Study Questions on a Minibinder for Phenylacetic Acid Degradation B

The target is Phenylacetic acid degradation b from Gemmatimonadota; the sequence shown may be one domain of it.

Target sequence: MGHLSGEYLYEIFARQKREDRLEHIGTISAPNAALARAYAWQTYDEQKWFEMVVAPREAFEAVNRDEEPFTLSPAEAR

Starting binder sequence: PSQKEIISRIKKHLKGMGKDDKYNMKKIINLLALLNKKSSEKMYDIISKMYERKGLPSLKTLAEVAQGFIDAQ

A model of the two together, with the target as the first chain:
Amino acid sequence: MGHLSGEYLYEIFARQKREDRLEHIGTISAPNAALARAYAWQTYDEQKWFEMVVAPREAFEAVNRDEEPFTLSPAEAR
Amino acid sequence: PSQKEIISRIKKHLKGMGKDDKYNMKKIINLLALLNKKSSEKMYDIISKMYERKGLPSLKTLAEVAQGFIDAQ
């Protein structure tokens, strides 16, 4: 978990039906996972979701971002 | 009162949920306001929306939200 400003980014994935794929539906900022879950539920409560999960952005490992020709130098892309 | 004492009192009221949920929820929100008014307002909004959409929140749900705010202090 990053520690900048006491808040961390969480990516939100959800599906409306059991047969659907999980899709990324948005990003939220929260100080911890417990609040990220509550904030995500509150933010996307206008739809009925079969499943919704959150993951901290820092849990994702970059595959090819360092080598993108349009995103500046690798140091700036990170 | 010290921050540690306020958190201890919040935890006591969390244990009281199930017998008098409305009373204990009011106490928790008021105690959280002593730590951080914005956190208290956020907790109230979350719990109110959970109540409106799904009925009375479960004790587990309330405890997780309250613990999240305590940990963020």

Every structure described here, and every gain, loss or neutral result, is a computational estimate and not a laboratory measurement.

1. Problem: Position 42 lies on the binder's helix 3. The swap p.Lys42Trp replaces a long, positively charged side chain with a large aromatic one. How does it compare with the parent sequence, here the starting design?
Solution: p.Lys42Trp is predicted to be tolerated, with no real change, so the parent sequence stays as it is. Lys42 lies against the target's Tyr39, while Trp42 makes only slight contact with it. Nearby, the binder's Met50 picks up the target's Ala38 and Lys49 lets go of the target's Trp41. These small exchanges may roughly cancel, which would fit the neutral result.

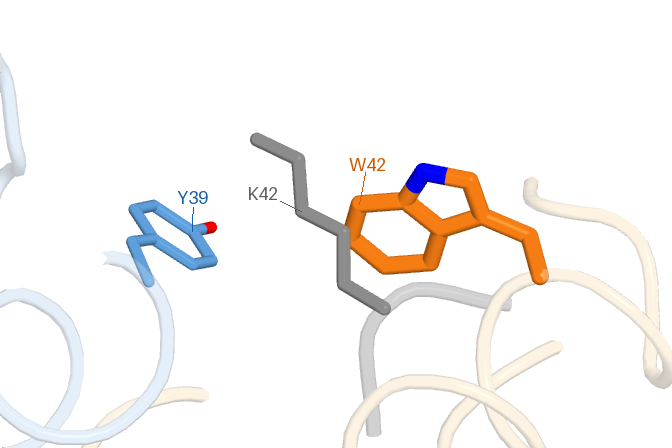
Close-up of p.Lys42Trp with the target's Tyr39, the old binder laid onto the new pose; the old side chain is gray, the new one orange and the target's residues blue. Here and below, any dashes link polar atoms that lie close in one sampled model; the text counts only contacts that most of the models share.

2. Problem: Glu64 is on helix 4 of the binder. The swap p.Glu64Phe trades its negative charge for an uncharged aromatic ring. What happens?
Solution: p.Glu64Phe is predicted to be strongly damaging and is not kept. In the parent sequence, Glu64 forms a salt bridge with the target's Arg37. With Phe64, the prediction no longer settles on a reliable placement of the binder, so no new contacts can be read. A likely reason is charge: phenylalanine has none with which to pair with arginine.

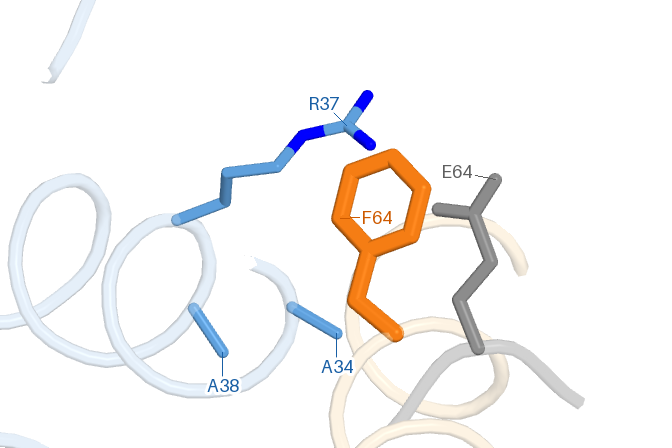
Close-up of p.Glu64Phe with the target's Ala34, Arg37 and Ala38.

3. Problem: Near the end of helix 4, the swap p.Phe69Tyr keeps the aromatic ring and adds a hydroxyl group. Does the extra polar group matter?
Solution: p.Phe69Tyr comes out ahead in the prediction, and it is carried forward into the parent sequence. Phe69 rests against the target's Leu35, whereas Tyr69 only grazes it. The whole binder shifts as well. Met43 now meets the target's Leu35 and Tyr39, and Ile46 reaches the target's Gln42. In exchange, Lys49 gives up its salt bridge with the target's Asp45, and the Arg53 side chain gives up a hydrogen bond to that residue's backbone. With contacts both won and lost, the contacts alone do not settle why the swap helps.

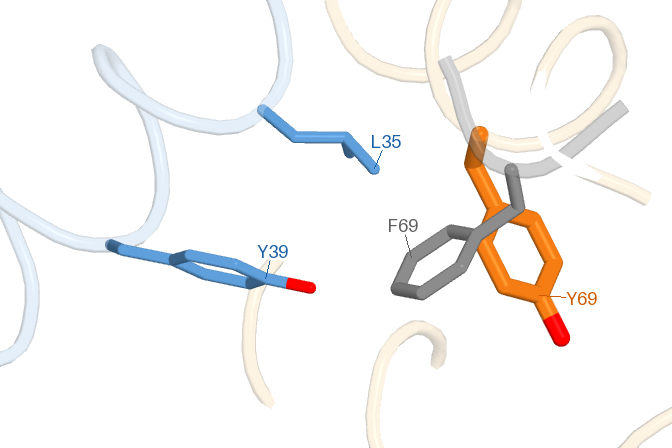
Close-up of p.Phe69Tyr with the target's Leu35 and Tyr39.

4. Problem: The parent sequence now carries Tyr69. Also on helix 4, the swap p.Val65Ile makes a greasy side chain slightly larger. Is so small a change harmless?
Solution: No; p.Val65Ile falls far behind in the prediction, and Val65 stays. Both valine and isoleucine sit against the target's Ala38, so the direct contact survives. The surroundings change instead. Met43 loses the target's Leu35 and Tyr39, and Met50 loses Ala38, while Tyr69 settles on Leu35 and the binder's own Asp45 hydrogen-bonds to the target's Gln42. Perhaps the added bulk is enough to disturb a close fit.

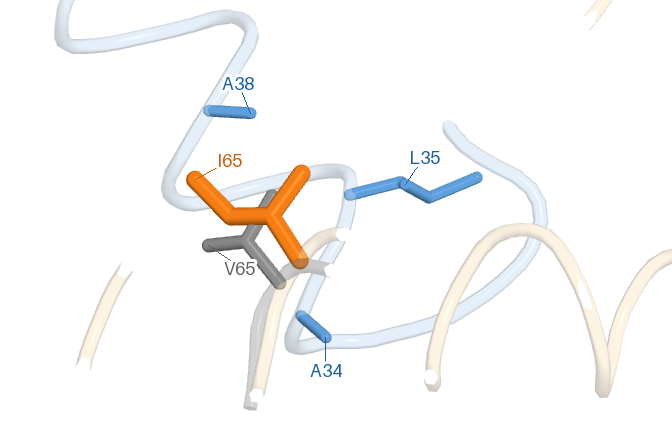
Close-up of p.Val65Ile with the target's Ala34, Leu35 and Ala38.

5. Problem: Arg53 sits in the loop after helix 3. The swap p.Arg53Lys keeps the positive charge but changes the group that carries it. Is the charge all that counts?
Solution: Apparently not, since p.Arg53Lys is predicted to be strongly damaging and is left out. In the parent sequence, Arg53 lies against the target's Trp41 and forms a salt bridge with the target's Asp45. The lysine version gives no dependable placement, so its contacts cannot be compared. One inference is that arginine's larger, flatter charged group suits a site that offers both an aromatic ring and an acid.

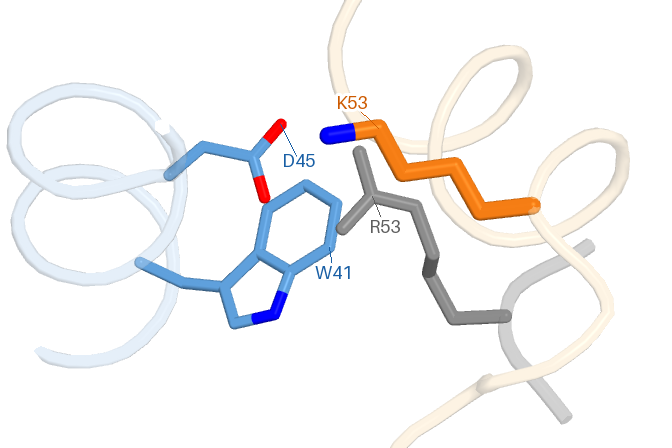
Close-up of p.Arg53Lys with the target's Trp41 and Asp45, the variant laid onto the earlier design's pose.

6. Problem: His13 belongs to helix 1 of the binder. What does the swap p.His13Tyr, from one aromatic ring to a larger one, do to the design?
Solution: p.His13Tyr is predicted to be strongly damaging, and the parent sequence keeps His13. This residue has no lasting contact with the target to begin with, and the tyrosine version yields no trustworthy placement. The contacts therefore offer no explanation. The result does show that a position away from the interface can still matter to the prediction.

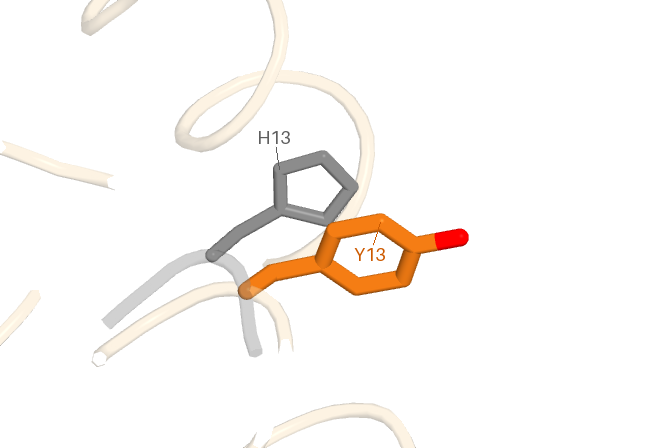
Close-up of p.His13Tyr, with no target residue close enough to be drawn.

7. Problem: Position 69 on helix 4 now holds tyrosine. The swap p.Tyr69Val puts a small, greasy, non-aromatic side chain there. Does it serve as well?
Solution: p.Tyr69Val comes out far behind the parent sequence and is dropped. Tyr69 has only a light contact with the target's Leu35, yet replacing it with valine leaves the prediction without a convincing placement. Phenylalanine and tyrosine both give a readable interface here, so the likely loss is the size and aromatic character of the ring.

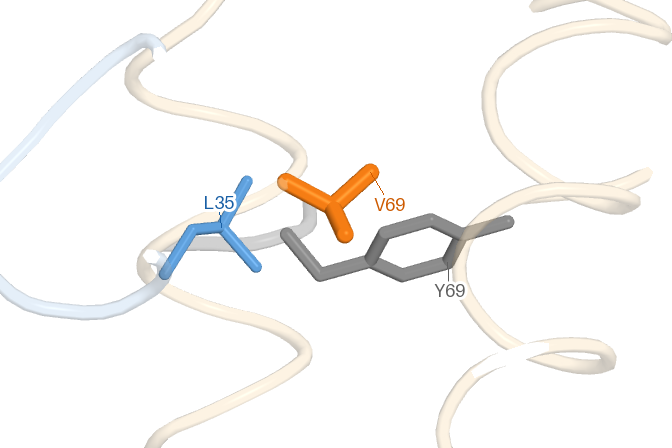
Close-up of p.Tyr69Val with the target's Leu35.

8. Problem: Lys49 is on helix 3. The swap p.Lys49Leu removes its positive charge and leaves a greasy side chain. Would that suit the target here?
Solution: The prediction says no: p.Lys49Leu is strongly damaging, and Lys49 remains. In the parent sequence, this lysine lies along the target's Trp41. A greasy residue might seem a fair partner for tryptophan, but the leucine version has no reliable placement. The target's acidic Asp45 is also part of this site, so losing a positive charge may be what hurts.

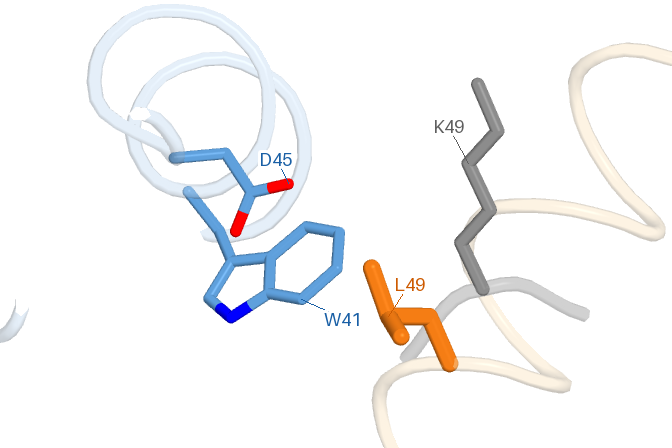
Close-up of p.Lys49Leu with the target's Trp41 and Asp45, the variant laid onto the earlier design's pose.

9. Problem: At the same helix 3 position, the swap p.Lys49Glu reverses the charge from positive to negative. What is the effect?
Solution: p.Lys49Glu is predicted to be strongly damaging, so lysine stays once more. The parent's contact between Lys49 and the target's Trp41 cannot be followed into the variant, because no firm placement emerges. Glutamate would bring a negative charge to a site containing the target's Asp45, and repulsion between like charges is a reasonable inference.

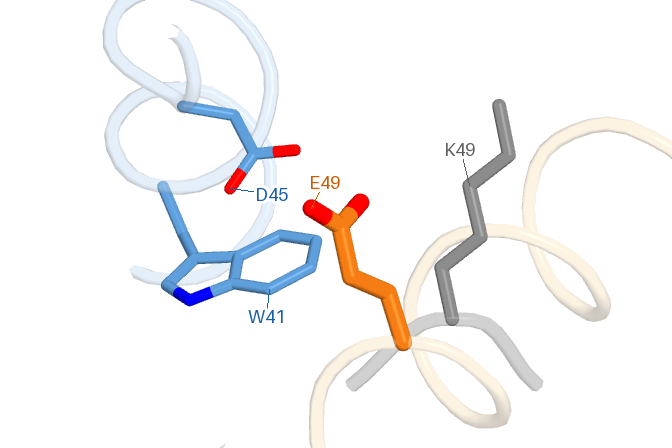
Close-up of p.Lys49Glu with the target's Trp41 and Asp45, the variant laid onto the earlier design's pose.

10. Problem: Gly68, on helix 4, has no side chain beyond a hydrogen atom. The swap p.Gly68Met gives it a long, flexible, greasy one. Can the interface take it?
Solution: p.Gly68Met comes out far behind in the prediction and is not carried forward. The parent's Gly68 uses its backbone to hydrogen-bond with the target's Asn32. With methionine, the predicted placement becomes unreliable. Methionine has a backbone too, so the probable difficulty is room for the added side chain.

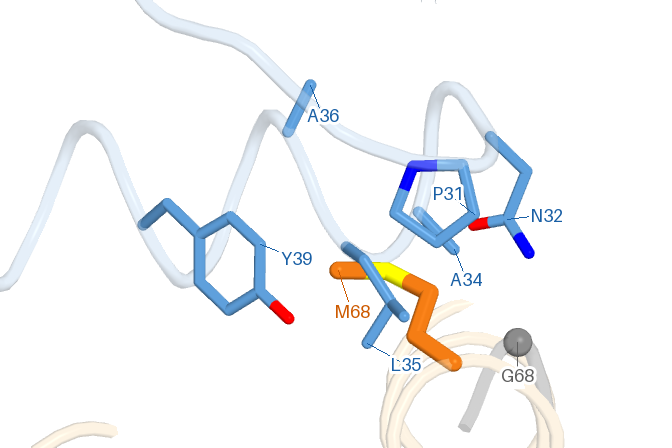
Close-up of p.Gly68Met with the target's Pro31, Asn32, Ala34, Leu35, Ala36 and Tyr39, the variant laid onto the earlier design's pose.

11. Problem: The swap p.Gly68Phe tests the same helix 4 position with a rigid aromatic ring. Does this shape fare differently?
Solution: It does not; p.Gly68Phe is predicted to be strongly damaging, and the glycine is retained. Again the starting point is a hydrogen bond from the backbone of Gly68 to the target's Asn32, and again the variant has no placement worth trusting. Two bulky side chains of different shape now fail here, which supports the inference that space is tight.

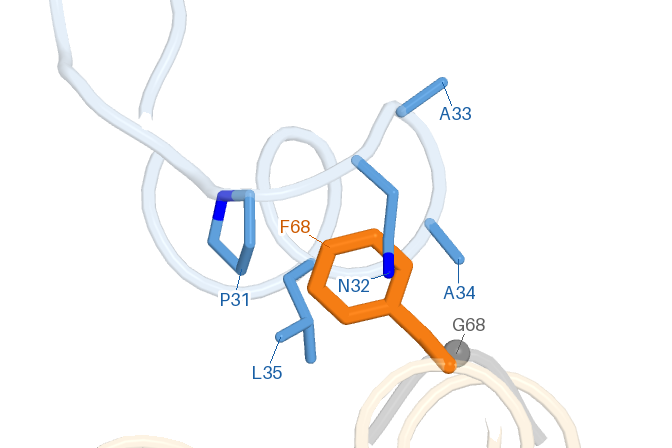
Close-up of p.Gly68Phe with the target's Pro31, Asn32, Ala33, Ala34 and Leu35, the variant laid onto the earlier design's pose.

12. Problem: Back at position 64 of helix 4, the swap p.Glu64Gln keeps nearly the same size and stays polar, but removes the negative charge. Is polarity enough?
Solution: It seems not to be, as p.Glu64Gln is predicted to be strongly damaging and is set aside. Glu64 pairs with the target's Arg37 through a salt bridge, and the glutamine version loses any clear placement. Because glutamine resembles glutamate so closely in size, this trial points more sharply at charge than p.Glu64Phe does.

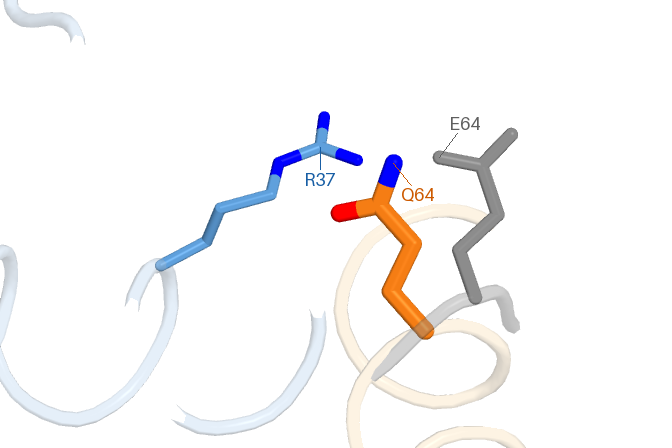
Close-up of p.Glu64Gln with the target's Arg37.

13. Problem: In the loop after helix 3, the swap p.Arg53Met keeps a long side chain but gives up the positive charge. How does it fare?
Solution: p.Arg53Met comes out far behind the parent sequence, and Arg53 is kept. Met53 still lies against the target's Trp41, but the salt bridge from Arg53 to the target's Asp45 is gone. Lys49 takes up a salt bridge with Asp45 instead, though Met43 leaves the target's Tyr39 and Ile46 leaves Ala38. Contact with Trp41 alone thus appears insufficient, and the missing charge at 53 is a likely part of the cost.

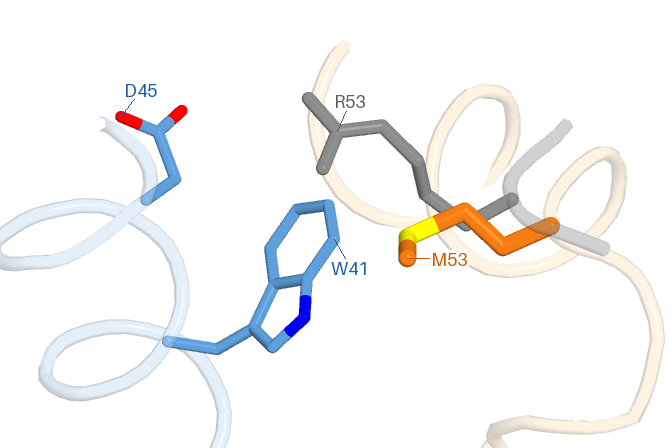
Close-up of p.Arg53Met with the target's Trp41 and Asp45.

14. Problem: Leu56 lies in the loop between helices 3 and 4. The swap p.Leu56Gly strips away its greasy side chain. What does the prediction make of that?
Solution: p.Leu56Gly is predicted to be advantageous, and it joins p.Phe69Tyr in the parent sequence. Neither Leu56 nor Gly56 has a lasting contact with the target. The one recorded change nearby is a loss, as Met43 no longer meets the target's Tyr39. The contacts do not explain the gain, so its cause stays open.

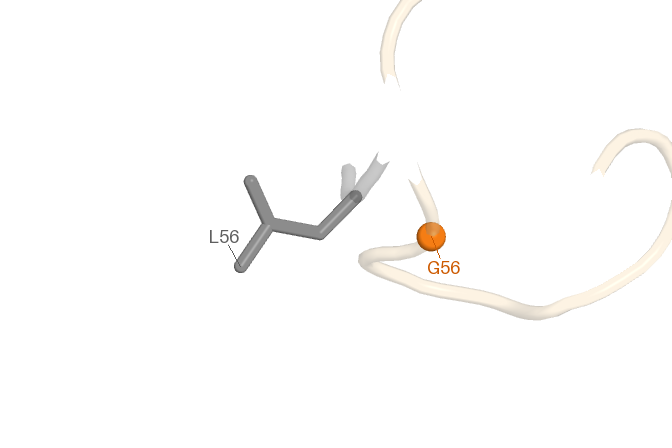
Close-up of p.Leu56Gly, with no target residue close enough to be drawn.

15. Problem: The parent sequence now has Gly56 and Tyr69. On helix 3, the swap p.Ile46Tyr replaces a compact greasy side chain with a bigger aromatic one bearing a hydroxyl. Is it an improvement?
Solution: p.Ile46Tyr is predicted to be strongly damaging, so Ile46 stays. Isoleucine sits among three target residues, Ala38, Tyr39 and Gln42. The tyrosine version gives no dependable placement. Since Ile46 is already surrounded by partners, the larger ring may simply be too big.

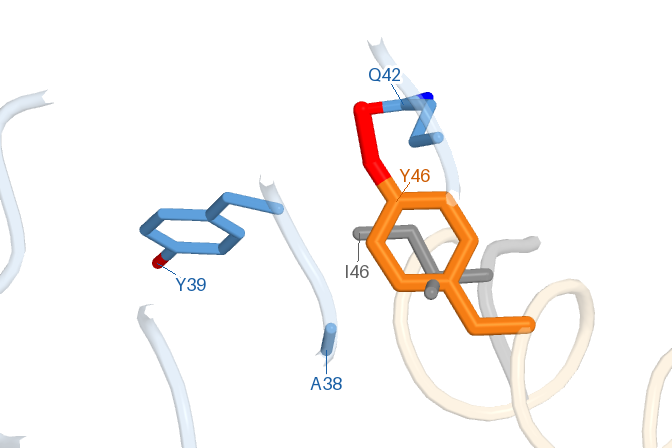
Close-up of p.Ile46Tyr with the target's Ala38, Tyr39 and Gln42.

16. Problem: Met43 is on helix 3. The swap p.Met43Glu turns a greasy side chain into a negatively charged one. Does the interface object?
Solution: Hardly; p.Met43Glu comes out level with the parent sequence, which remains unchanged. Met43 rests on the target's Leu35. Glu43 keeps that contact, adds one with the target's Tyr39 and also hydrogen-bonds to it. The polar contact may make up for the lost greasiness, though it brings no predicted gain.

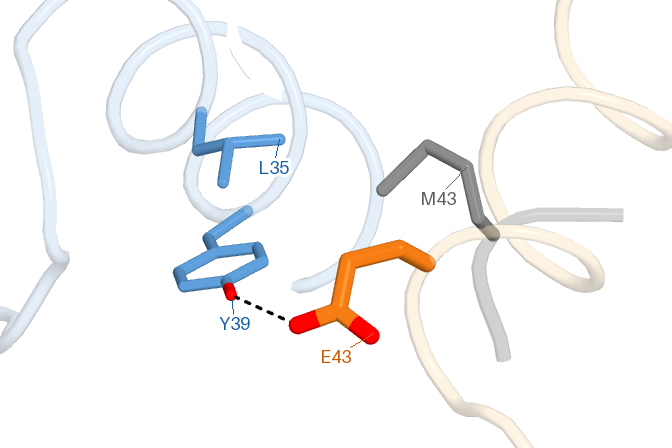
Close-up of p.Met43Glu with the target's Leu35 and Tyr39.

17. Problem: On helix 4, the swap p.Tyr69Gln exchanges an aromatic side chain for a polar one without a ring. Can polarity stand in for the ring?
Solution: p.Tyr69Gln is predicted to be strongly damaging, and Tyr69 is retained. Tyr69 brushes the target's Leu35; Gln69 brushes both Leu35 and Tyr39, so direct contact is not reduced. Elsewhere, however, Lys42 loses Tyr39 and Lys49 loses the target's Trp41. Like valine before it, glutamine lacks an aromatic ring, and that is the simplest inference for the drop.

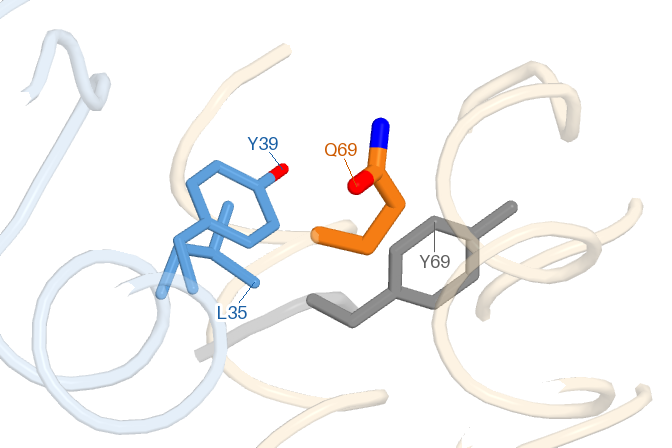
Close-up of p.Tyr69Gln with the target's Leu35 and Tyr39.

18. Problem: Ala72 lies near the end of helix 4. The swap p.Ala72Ile enlarges a small greasy side chain. Does more greasy surface help?
Solution: p.Ala72Ile is predicted to be tolerated, neither better nor worse to any real degree, and the parent sequence keeps alanine. Both side chains rest against the target's Pro31, and no other contact changes. The site seems to have room for the extra bulk without rewarding it.

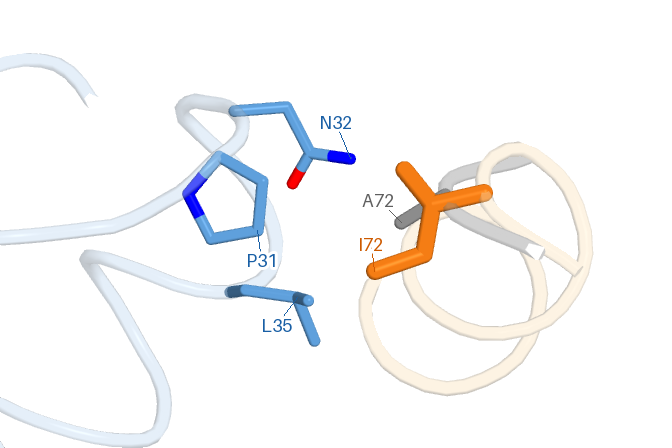
Close-up of p.Ala72Ile with the target's Pro31, Asn32 and Leu35.

19. Problem: The swap p.Arg53Lys returns, now in a parent sequence that carries Gly56. Does the new loop residue make lysine acceptable?
Solution: It does not, for p.Arg53Lys again comes out far behind, and Arg53 stays. This time the placement is clear enough to read. Lys53 keeps its contact with the target's Trp41, but the salt bridge of Arg53 with the target's Asp45 is replaced by a hydrogen bond from the lysine side chain to that residue's backbone. Lys42 also loses the target's Tyr39. The weaker engagement of the acid is a plausible reason.

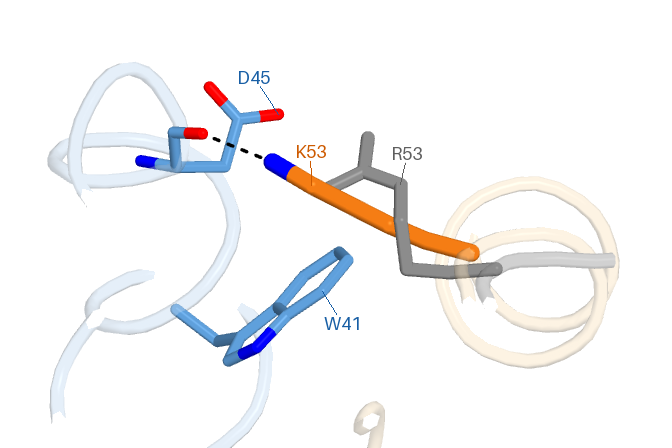
Close-up of p.Arg53Lys with the target's Trp41 and Asp45.

The best design overall is the starting sequence with two swaps, p.Phe69Tyr and p.Leu56Gly. It is predicted to be far better than the start.

Final binder sequence: PSQKEIISRIKKHLKGMGKDDKYNMKKIINLLALLNKKSSEKMYDIISKMYERKGGPSLKTLAEVAQGYIDAQ

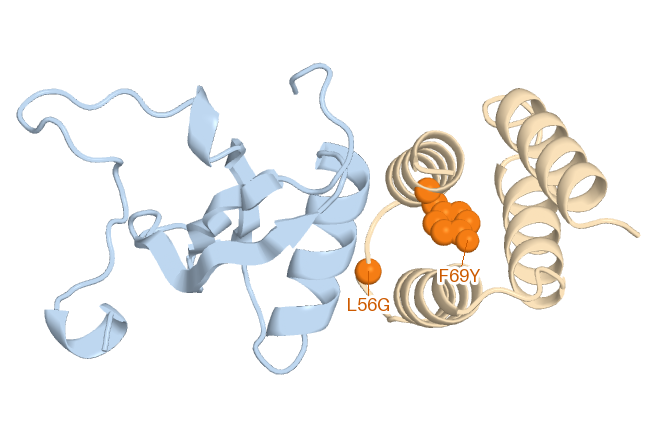
The whole final complex, with the target pale blue, the binder pale orange and the side chains that differ from the start shown as orange spheres.

What does this target want from a binder? The predictions favor charges matched to its own. Position 64 needs a negative side chain for the target's Arg37, and neither a neutral polar residue nor an aromatic one replaces it. Position 53 needs arginine, which meets both Trp41 and Asp45; lysine and methionine keep the tryptophan contact but still fall far behind. Position 49 favors lysine over leucine or glutamate.

Fit matters as much. Position 68 is best left as glycine, with its backbone bonded to the target's Asn32, and large side chains there are best avoided. Valine at 65 and isoleucine at 46 suit the surface around Ala38, where the larger replacements tried are predicted to do badly. Position 69 favors an aromatic ring, with tyrosine ahead of phenylalanine, although its direct contact with the target is slight.

Other places are more forgiving. Positions 42, 43 and 72 each accept the one swap tried, without gain. Away from the interface, glycine at 56 is favored and tyrosine at 13 is not, for reasons the contacts leave unexplained. Whether the final design truly binds is unknown until it is tested.